Designing a minibinder against a Pyrodictium exosome protein

The target was an exosome protein from Pyrodictium.

Target sequence: MSAPSKVIRVEIAAHAHATEDVNRVKQAILNIVPESLHEKVEFTLYTLEGHYNNPITRIVVRLEGNAAEEFVRGLAERLDKESKKIIAMMLENRYDAKQGRFYLRFSKQDAFLGELRFYDGDDVIHVMINLRGTPRLDKAINVLKELGLVS

Starting binder sequence: MEGVRILQFPIELDGKPAVEIKIDLPADATKEDKEKAKEIGEKISKKLGKPAEIMILVDGVPVAYYIFREEDLNN

The two are predicted to dock like this:
Amino acid sequence: MSAPSKVIRVEIAAHAHATEDVNRVKQAILNIVPESLHEKVEFTLYTLEGHYNNPITRIVVRLEGNAAEEFVRGLAERLDKESKKIIAMMLENRYDAKQGRFYLRFSKQDAFLGELRFYDGDDVIHVMINLRGTPRLDKAINVLKELGLVS
Amino acid sequence: MEGVRILQFPIELDGKPAVEIKIDLPADATKEDKEKAKEIGEKISKKLGKPAEIMILVDGVPVAYYIFREEDLNN
């Protein structure tokens, strides 16, 4: 048996508000997923309660094991040096060591146009990366360096 | 509330500093617990003086999503 992946799971999520085309939001998510993984993509839709009882559709893709690691390595190939410096600076404030989870936000609008851009505003694609064997920040940094997300 | 995990991350809303708040409730959370979680998120936003993006989860599954904006801070 091969060694277990360094990434347990990835969760990619974005919201479609009541006036938005769900298929457009799905396309934005697909645009940040490597084409090699598109046949493995399954969209799960949740209806969330929003402010003033307005429904919000949360669109979720879950990748596990080797597919999750391939996604992370794919991000690392697309991101430039400046983006990787930003990831390194964000890590302390975006890492949940108890669960081994790292959180990123990308512009949903730019993703729909085929561009990968960190964006801390609203209307984003949320990416959660669950790392294996990273109970402390220094372990998470080492794994992310190996995966190529941190220089 | 017992078994509740709260995560907070800095973000930006409407060009202004804001906070993302995730409140993860245990699997047996009641409707009352979810309402209390919303109130906790709003109190954090008011205490920080920042708008907030609040996600309420039950056993890691999202059930509600609110944006508590600057105008809501004055109420």
């Amino acid at each position: 048996m091969s060694a277990p992946s360094k990434v347990i799971r990835v969760e990619i999520a974005a919201h479609a508000h009541a006036t938005e085309d769900v298929n457009r939001v799905k396309q934005a998510i697909l645009n940040i997923v490597p084409e090699s993984l598109h046949e493995k993509v399954e969209f799960t839709l949740y209806t969330l309660e929003g402010h003033y009882n307005n429904p919000i559709t949360r669109i979720v893709v879950r990748l596990e094991g080797n597919a999750a690691e391939e996604f992370v390595r794919g991000l690392a190939e697309r991101l430039d040096k400046e983006s990787k410096k930003i990831i390194a600076m964000m890590l302390e404030n975006r890492y949940d060591a108890k669960q081994g989870r790292f959180y990123l936000r990308f512009s949903k609008q730019d993703a729909f146009l085929g561009e990968l851009r960190f964006y801390d505003g609203d209307d984003v694609i949320h990416v959660m990366i669950n790392l294996r064997g990273t109970p402390r920040l220094d372990k998470a940094i080492n794994v992310l360096k190996e995966l190529g997300l941190v220089s | 509330m017992e078994g509740v995990r709260i995560l907070q991350f800095p973000i930006e809303l409407d060009g202004k500093p804001a906070v993302e708040i995730k409140i993860d409730l245990p699997a047996d959370a009641t409707k009352e617990d979810k309402e209390k979680a919303k109130e906790i998120g709003e109190k954090i936003s008011k205490k920080l003086g920042k708008p907030a993006e609040i996600m309420i989860l039950v056993d890691g599954v999202p059930v509600a999503y609110y944006i508590f904006r600057e105008e809501d801070l004055n109420n």

All structures and effects on binding were computed by prediction, and none was measured.

Variant 1. Change: F9->L/K34->E. Predicted effect on the binder's hold on the target: tighter. On the binder's first strand, leucine kept the phenylalanine's packing against target R94 and Y103 but not N93. Helix position 34 had no steady contact before or after. Binder I67 gained a backbone hydrogen bond to target H51, while binder R5 lost its salt bridge to target D96. These mixed shifts did not clearly explain the gain. This became the working design.

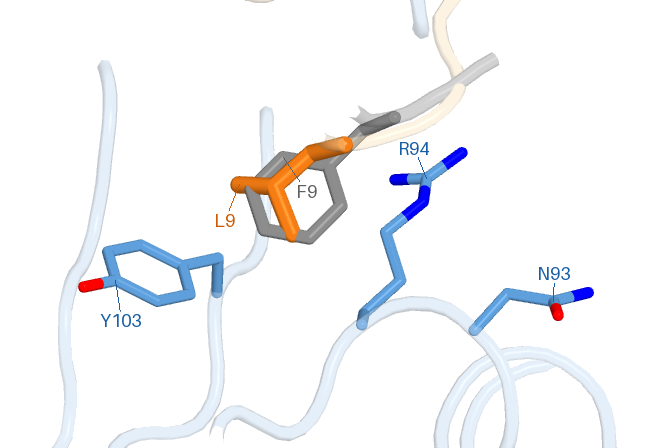
F9->L beside target N93, R94 and Y103, with the old side chain in gray, the new one in orange and target residues in blue. These views use one predicted model apiece and draw its polar contacts as dashes; the text counts only contacts that most of the models share.

Variant 2. Within the binder, L7->P/Y65->K greatly decreased predicted affinity, and no reliable pose emerged. L7 had rested on target D96 and Y103, and Y65, on the fourth strand, on target H15 and I56. Proline may have disrupted the first strand, and lysine may have brought charge to a partly nonpolar patch. Neither change was kept.

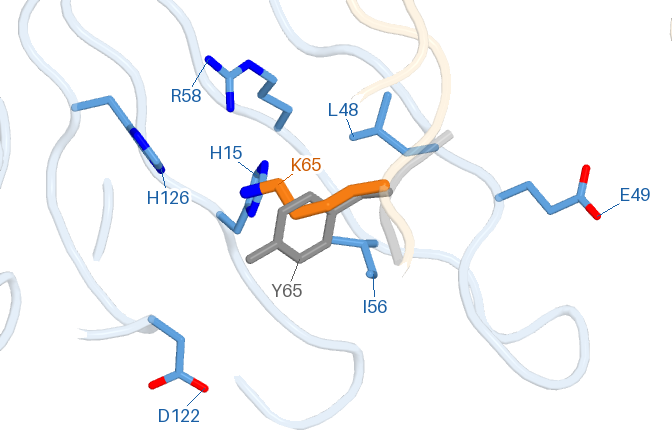
Y65->K, overlaid on the earlier pose, near target H15, L48, E49 and I56.

Variant 3. With E20->N/R69->S applied, predicted binding was sharply reduced, and the binder could not be placed with confidence. Second-strand E20 had formed a salt bridge with target R105, and loop residue R69 another with target D122. Neutral replacements could form neither, a plausible cause of the loss. The working design stood.

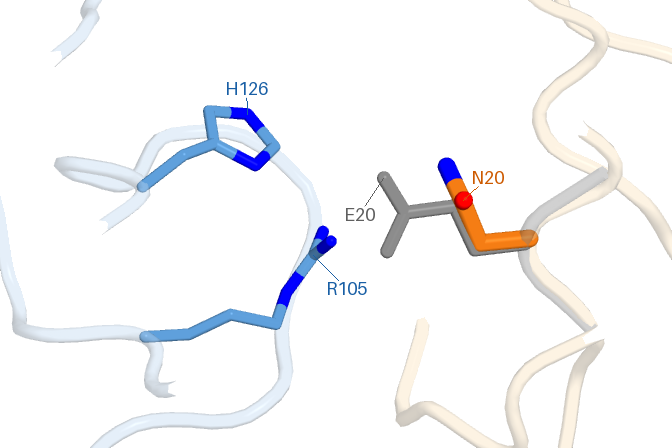
E20->N, overlaid on the earlier pose, near target R105 and H126.

Variant 4. Bearing P10->H/Y66->L, the binder was predicted to bind far less strongly, with no dependable pose. First-strand P10 had touched target N93 and hydrogen-bonded through its backbone to target R94, while fourth-strand Y66 had covered target G50 and H51. Losing either the proline's rigidity or the flat aromatic ring could have been responsible. Both changes were dropped.

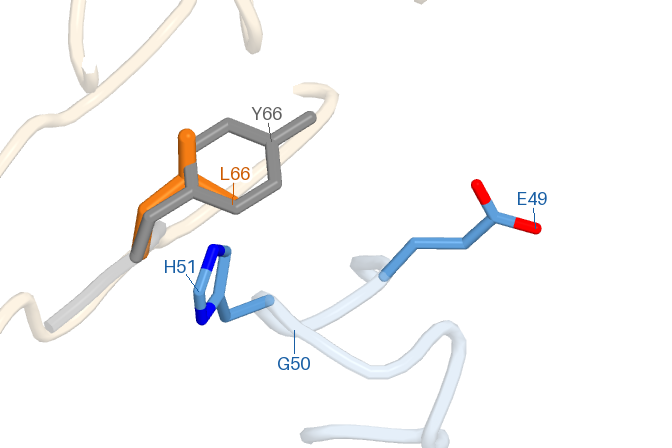
Y66->L beside target E49, G50 and H51.

Variant 5. For I11->Y/K31->D, predicted binding suffered. First-strand Y11 still lay against target R105, but binder L7, L9 and P10 lost packing on target D96, R94 and N93, respectively, perhaps displaced by the larger ring. In the helix, aspartate removed K31's salt bridge to target E49. The variant was set aside.

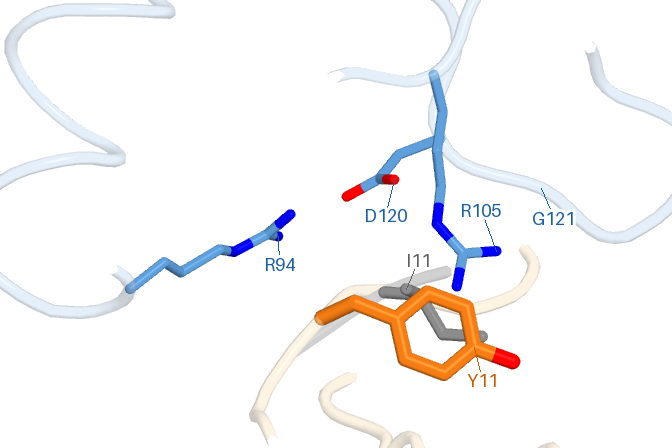
I11->Y among target R94, R105, D120 and G121.

Variant 6. The M55->L/I67->T change gave a tighter predicted hold. On the third strand, L55 stayed against target R58 but gave up methionine's contact with target L48. On the fourth, T67 kept the backbone hydrogen bond to target H51 and no longer packed on target D122. Removing a nonpolar group from beside that carboxylate may have helped, although no new contact explained the gain. Both changes were carried forward.

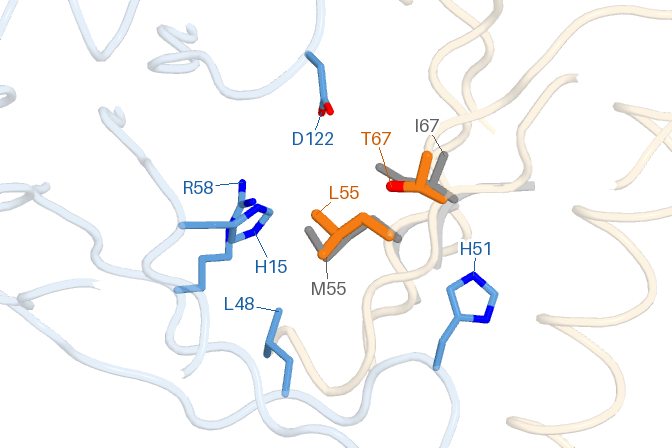
M55->L/I67->T near target L48, H51, R58 and D122.

Variant 7. The L9->M/E20->A change greatly lowered predicted affinity and left the pose uncertain. Flexible methionine replaced the leucine that had packed on target R94 and Y103, and alanine could not form a salt bridge with target R105. As in variant 3, a steep loss accompanied removal of binder E20, suggesting that its charge mattered, although it was never changed alone. The working design was retained.

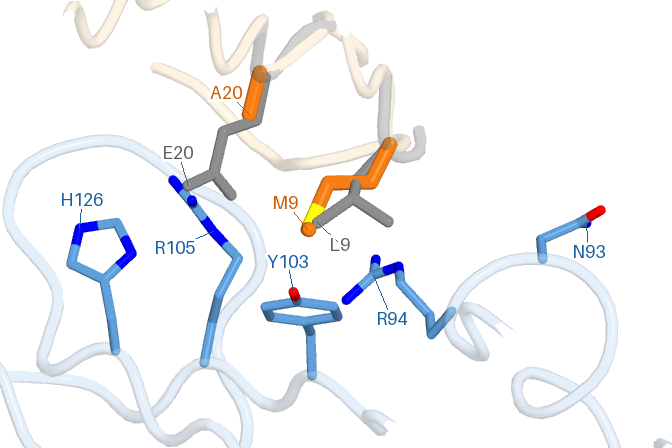
L9->M/E20->A, overlaid on the earlier pose, near target R94, Y103 and R105.

Variant 8. With P10->Y/T67->L, modelled binding fell steeply. Y10 only grazed target N93 and R94, losing the proline's backbone hydrogen bond. L67 packed on target D122 but lost the bond to target H51, and a new hydrogen bond from binder E53 to target H126 did not compensate. Together with variant 4, this hinted that proline held the first strand in a useful shape. Neither change was adopted.

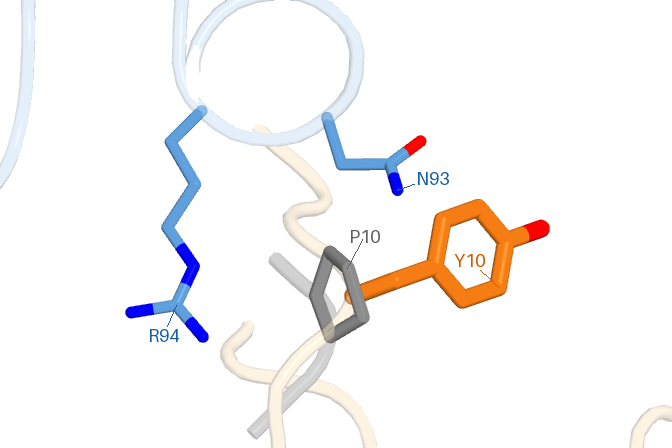
P10->Y beside target N93 and R94.

Variant 9. Bearing L9->Y/A64->N, the binder was expected to bind much less strongly. Y9 touched target Y103 but not R94, and binder L7 lost its packing on target D96 and Y103, suggesting that the larger ring unsettled the strand. Fourth-strand N64 exchanged alanine's packing on target E49 for a hydrogen bond to its backbone. Neither that bond nor a new salt bridge from binder E12 to target R94 offset the loss, and the variant was discarded.

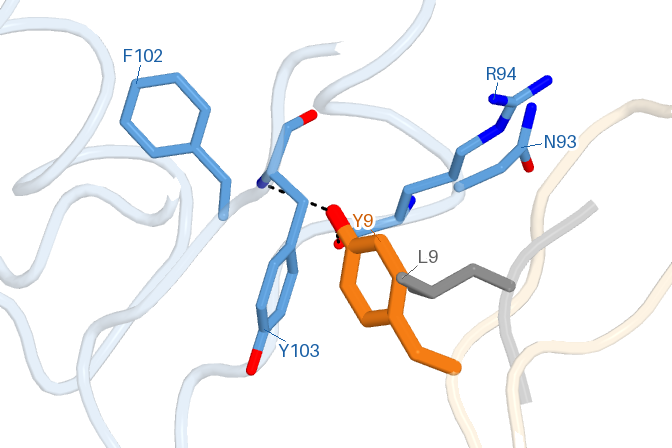
L9->Y among target N93, R94, F102 and Y103.

Variant 10. For E53->A/R69->I, predicted binding suffered heavily, and no credible pose was found. Third-strand E53 had paired with target R105, and binder R69 with target D122. Nonpolar replacements removed both salt bridges, probably leaving this charged surface poorly matched. The working design was unchanged.

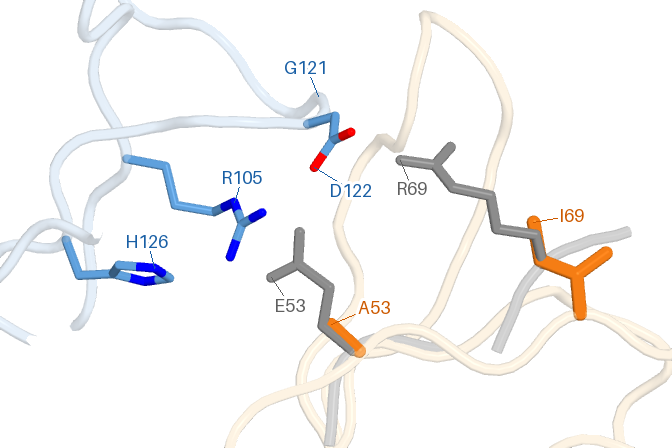
E53->A/R69->I, overlaid on the earlier pose, near target R105, D122 and H126.

Variant 11. Change: L9->V/E12->T. Predicted effect on the binder's hold: looser. Valine, apparently too short to reach target R94 and Y103, made no steady contact. First-strand T12 still packed on target D120, but binder P10 lost its backbone bond to target R94, and binder L7 and P62 slipped off target D96 and L48, respectively. Both changes were dropped.

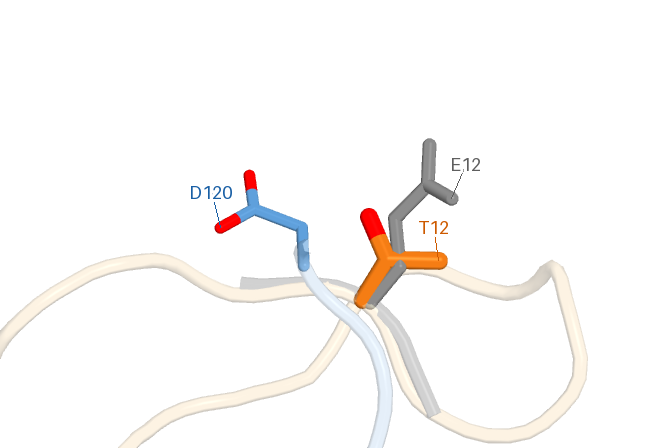
E12->T beside target D120.

Variant 12. Within the binder, L55->I/V61->Y decreased predicted affinity. I55 still packed on target R58, and fourth-strand Y61 on target Y46, so the larger ring found no new partner. The distant binder L9 lost contact with target R94, but the local contacts did not explain the decline. The variant was not kept.

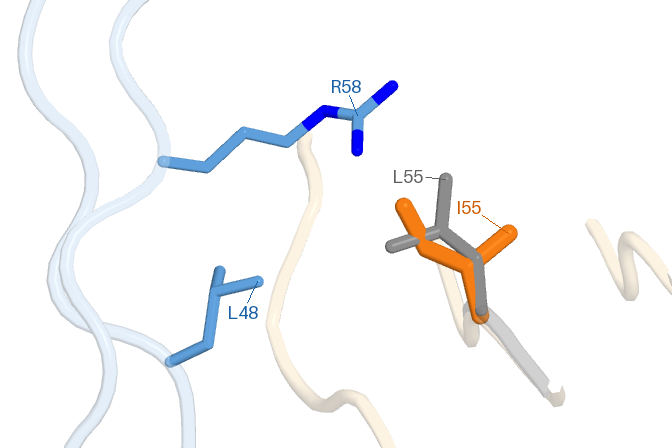
L55->I beside target L48 and R58.

Variant 13. With L57->F/Y65->L applied, predicted binding was enhanced. Third-strand position 57 had no steady target contact either way. L65 preserved the packing on target H15 and I56 and the backbone pairing with target E49, so this patch did not appear to need an aromatic ring. Binder Y66 gained a hydrogen bond to target E49 and binder P10 packed on target R94, while binder L55 loosened from target R58. This became the working design.

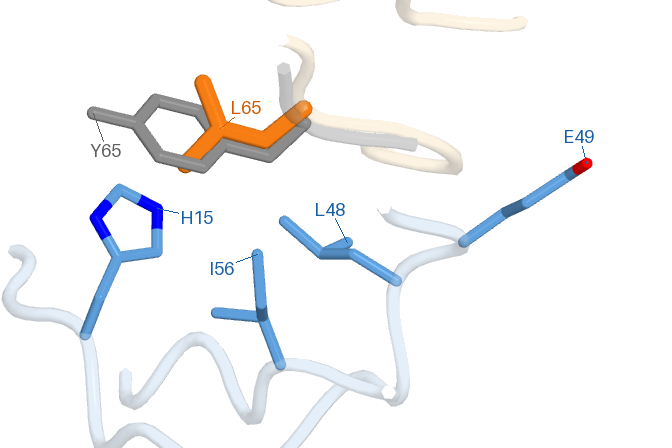
Y65->L among target H15, L48, E49 and I56.

Variant 14. Carrying E12->P/L13->K, the binder was predicted to bind far less strongly, and its pose shifted. Proline has no amide hydrogen, which may explain the loss of E12's backbone pairing with target D120. P12 moved to target R94, and K13 lay on target N93, whereas L13 had touched target D122. Binder L7 and I11 also lost their packing. Neither change was retained.

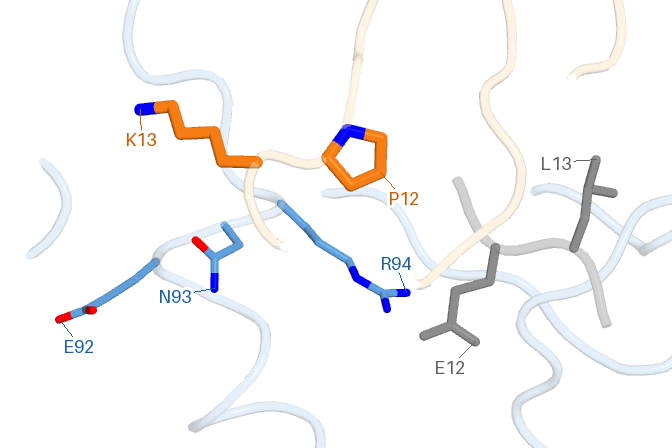
E12->P/L13->K near target E92, N93 and R94, with the old binder overlaid on the new pose.

Variant 15. For L13->R/L55->I, predicted binding improved. First-strand R13 kept the contact with target D122 and added hydrogen bonds to the backbone of target D120 and G121, a natural match between a guanidinium group and an acidic loop. I55 restored packing on target R58. Binder E53 no longer sat near the like-charged target D122. The gain came despite binder R69 losing its salt bridge and binder Y66 its hydrogen bond. Both changes were carried forward.

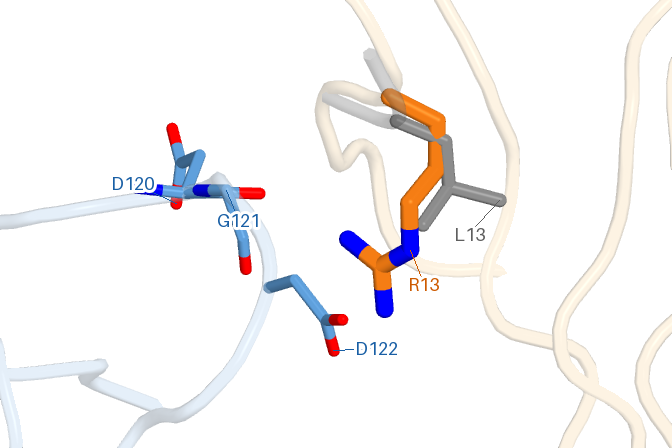
L13->R beside target D120, G121 and D122.

Variant 16. The R5->Y/L7->I change tightened the predicted hold. Early in the first strand, R5 had only brushed target Q99, whereas Y5 hydrogen-bonded to target D96 and packed on target D96, K98 and Q99. Its ring and hydroxyl seemed well suited to this polar loop. I7 kept contact with target Y103 but not D96, and binder Y66 and T67 lost their contacts with target H51. Both changes were kept.

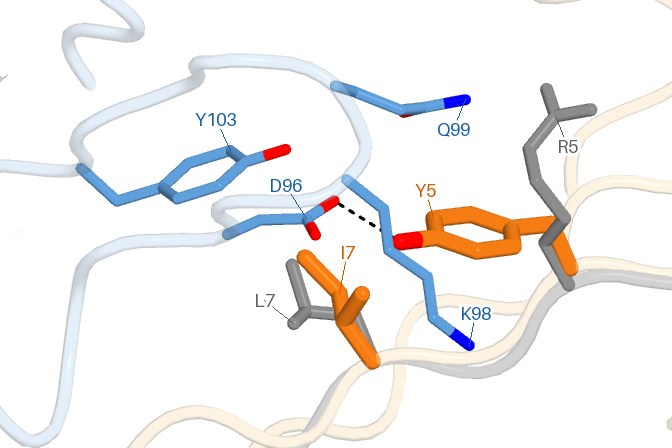
R5->Y/L7->I among target D96, K98, Q99 and Y103.

Variant 16 was the best design overall, with a confidently modelled interface and far better predicted binding than the starting design.

Final binder sequence: MEGVYIIQLPIERDGKPAVEIKIDLPADATKEDEEKAKEIGEKISKKLGKPAEIIIFVDGVPVALYTFREEDLNN

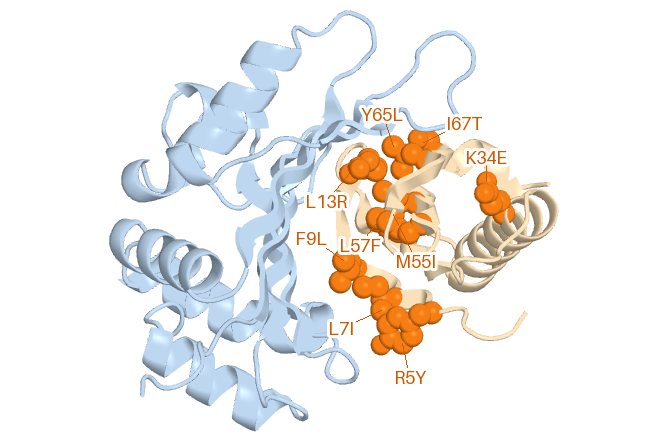
The final complex, with the target in pale blue, the binder in pale orange and side chains differing from the start as orange spheres.

Because changes came in pairs, preferences at single positions remained inferences. The predictions favored an interface carried mainly by two binder strands. On the first, they favored tyrosine at 5 against target D96, K98 and Q99, medium aliphatic residues at 7 and 9 on target Y103, and proline at 10 beside target N93 and R94. They also favored isoleucine at 11 on target R105, backbone pairing from 12 to target D120, and arginine at 13 against the target's D120–D122 loop. On the fourth strand, they favored compact nonpolar residues at 61 to 65 along target Y46, L48 and E49, with 63 and 65 pairing to the E49 backbone, and tyrosine at 66 over target G50. Binder E20 and K31 supplied charges opposite target R105 and E49.

The predictions disfavored variants with proline at binder position 7 or 12, lysine at 65, replacements for P10 or for leucine at 9, or loss of charge at 20, 31 or 53. Variants replacing binder R69 also fared badly, although its salt bridge appeared dispensable once R13 was present.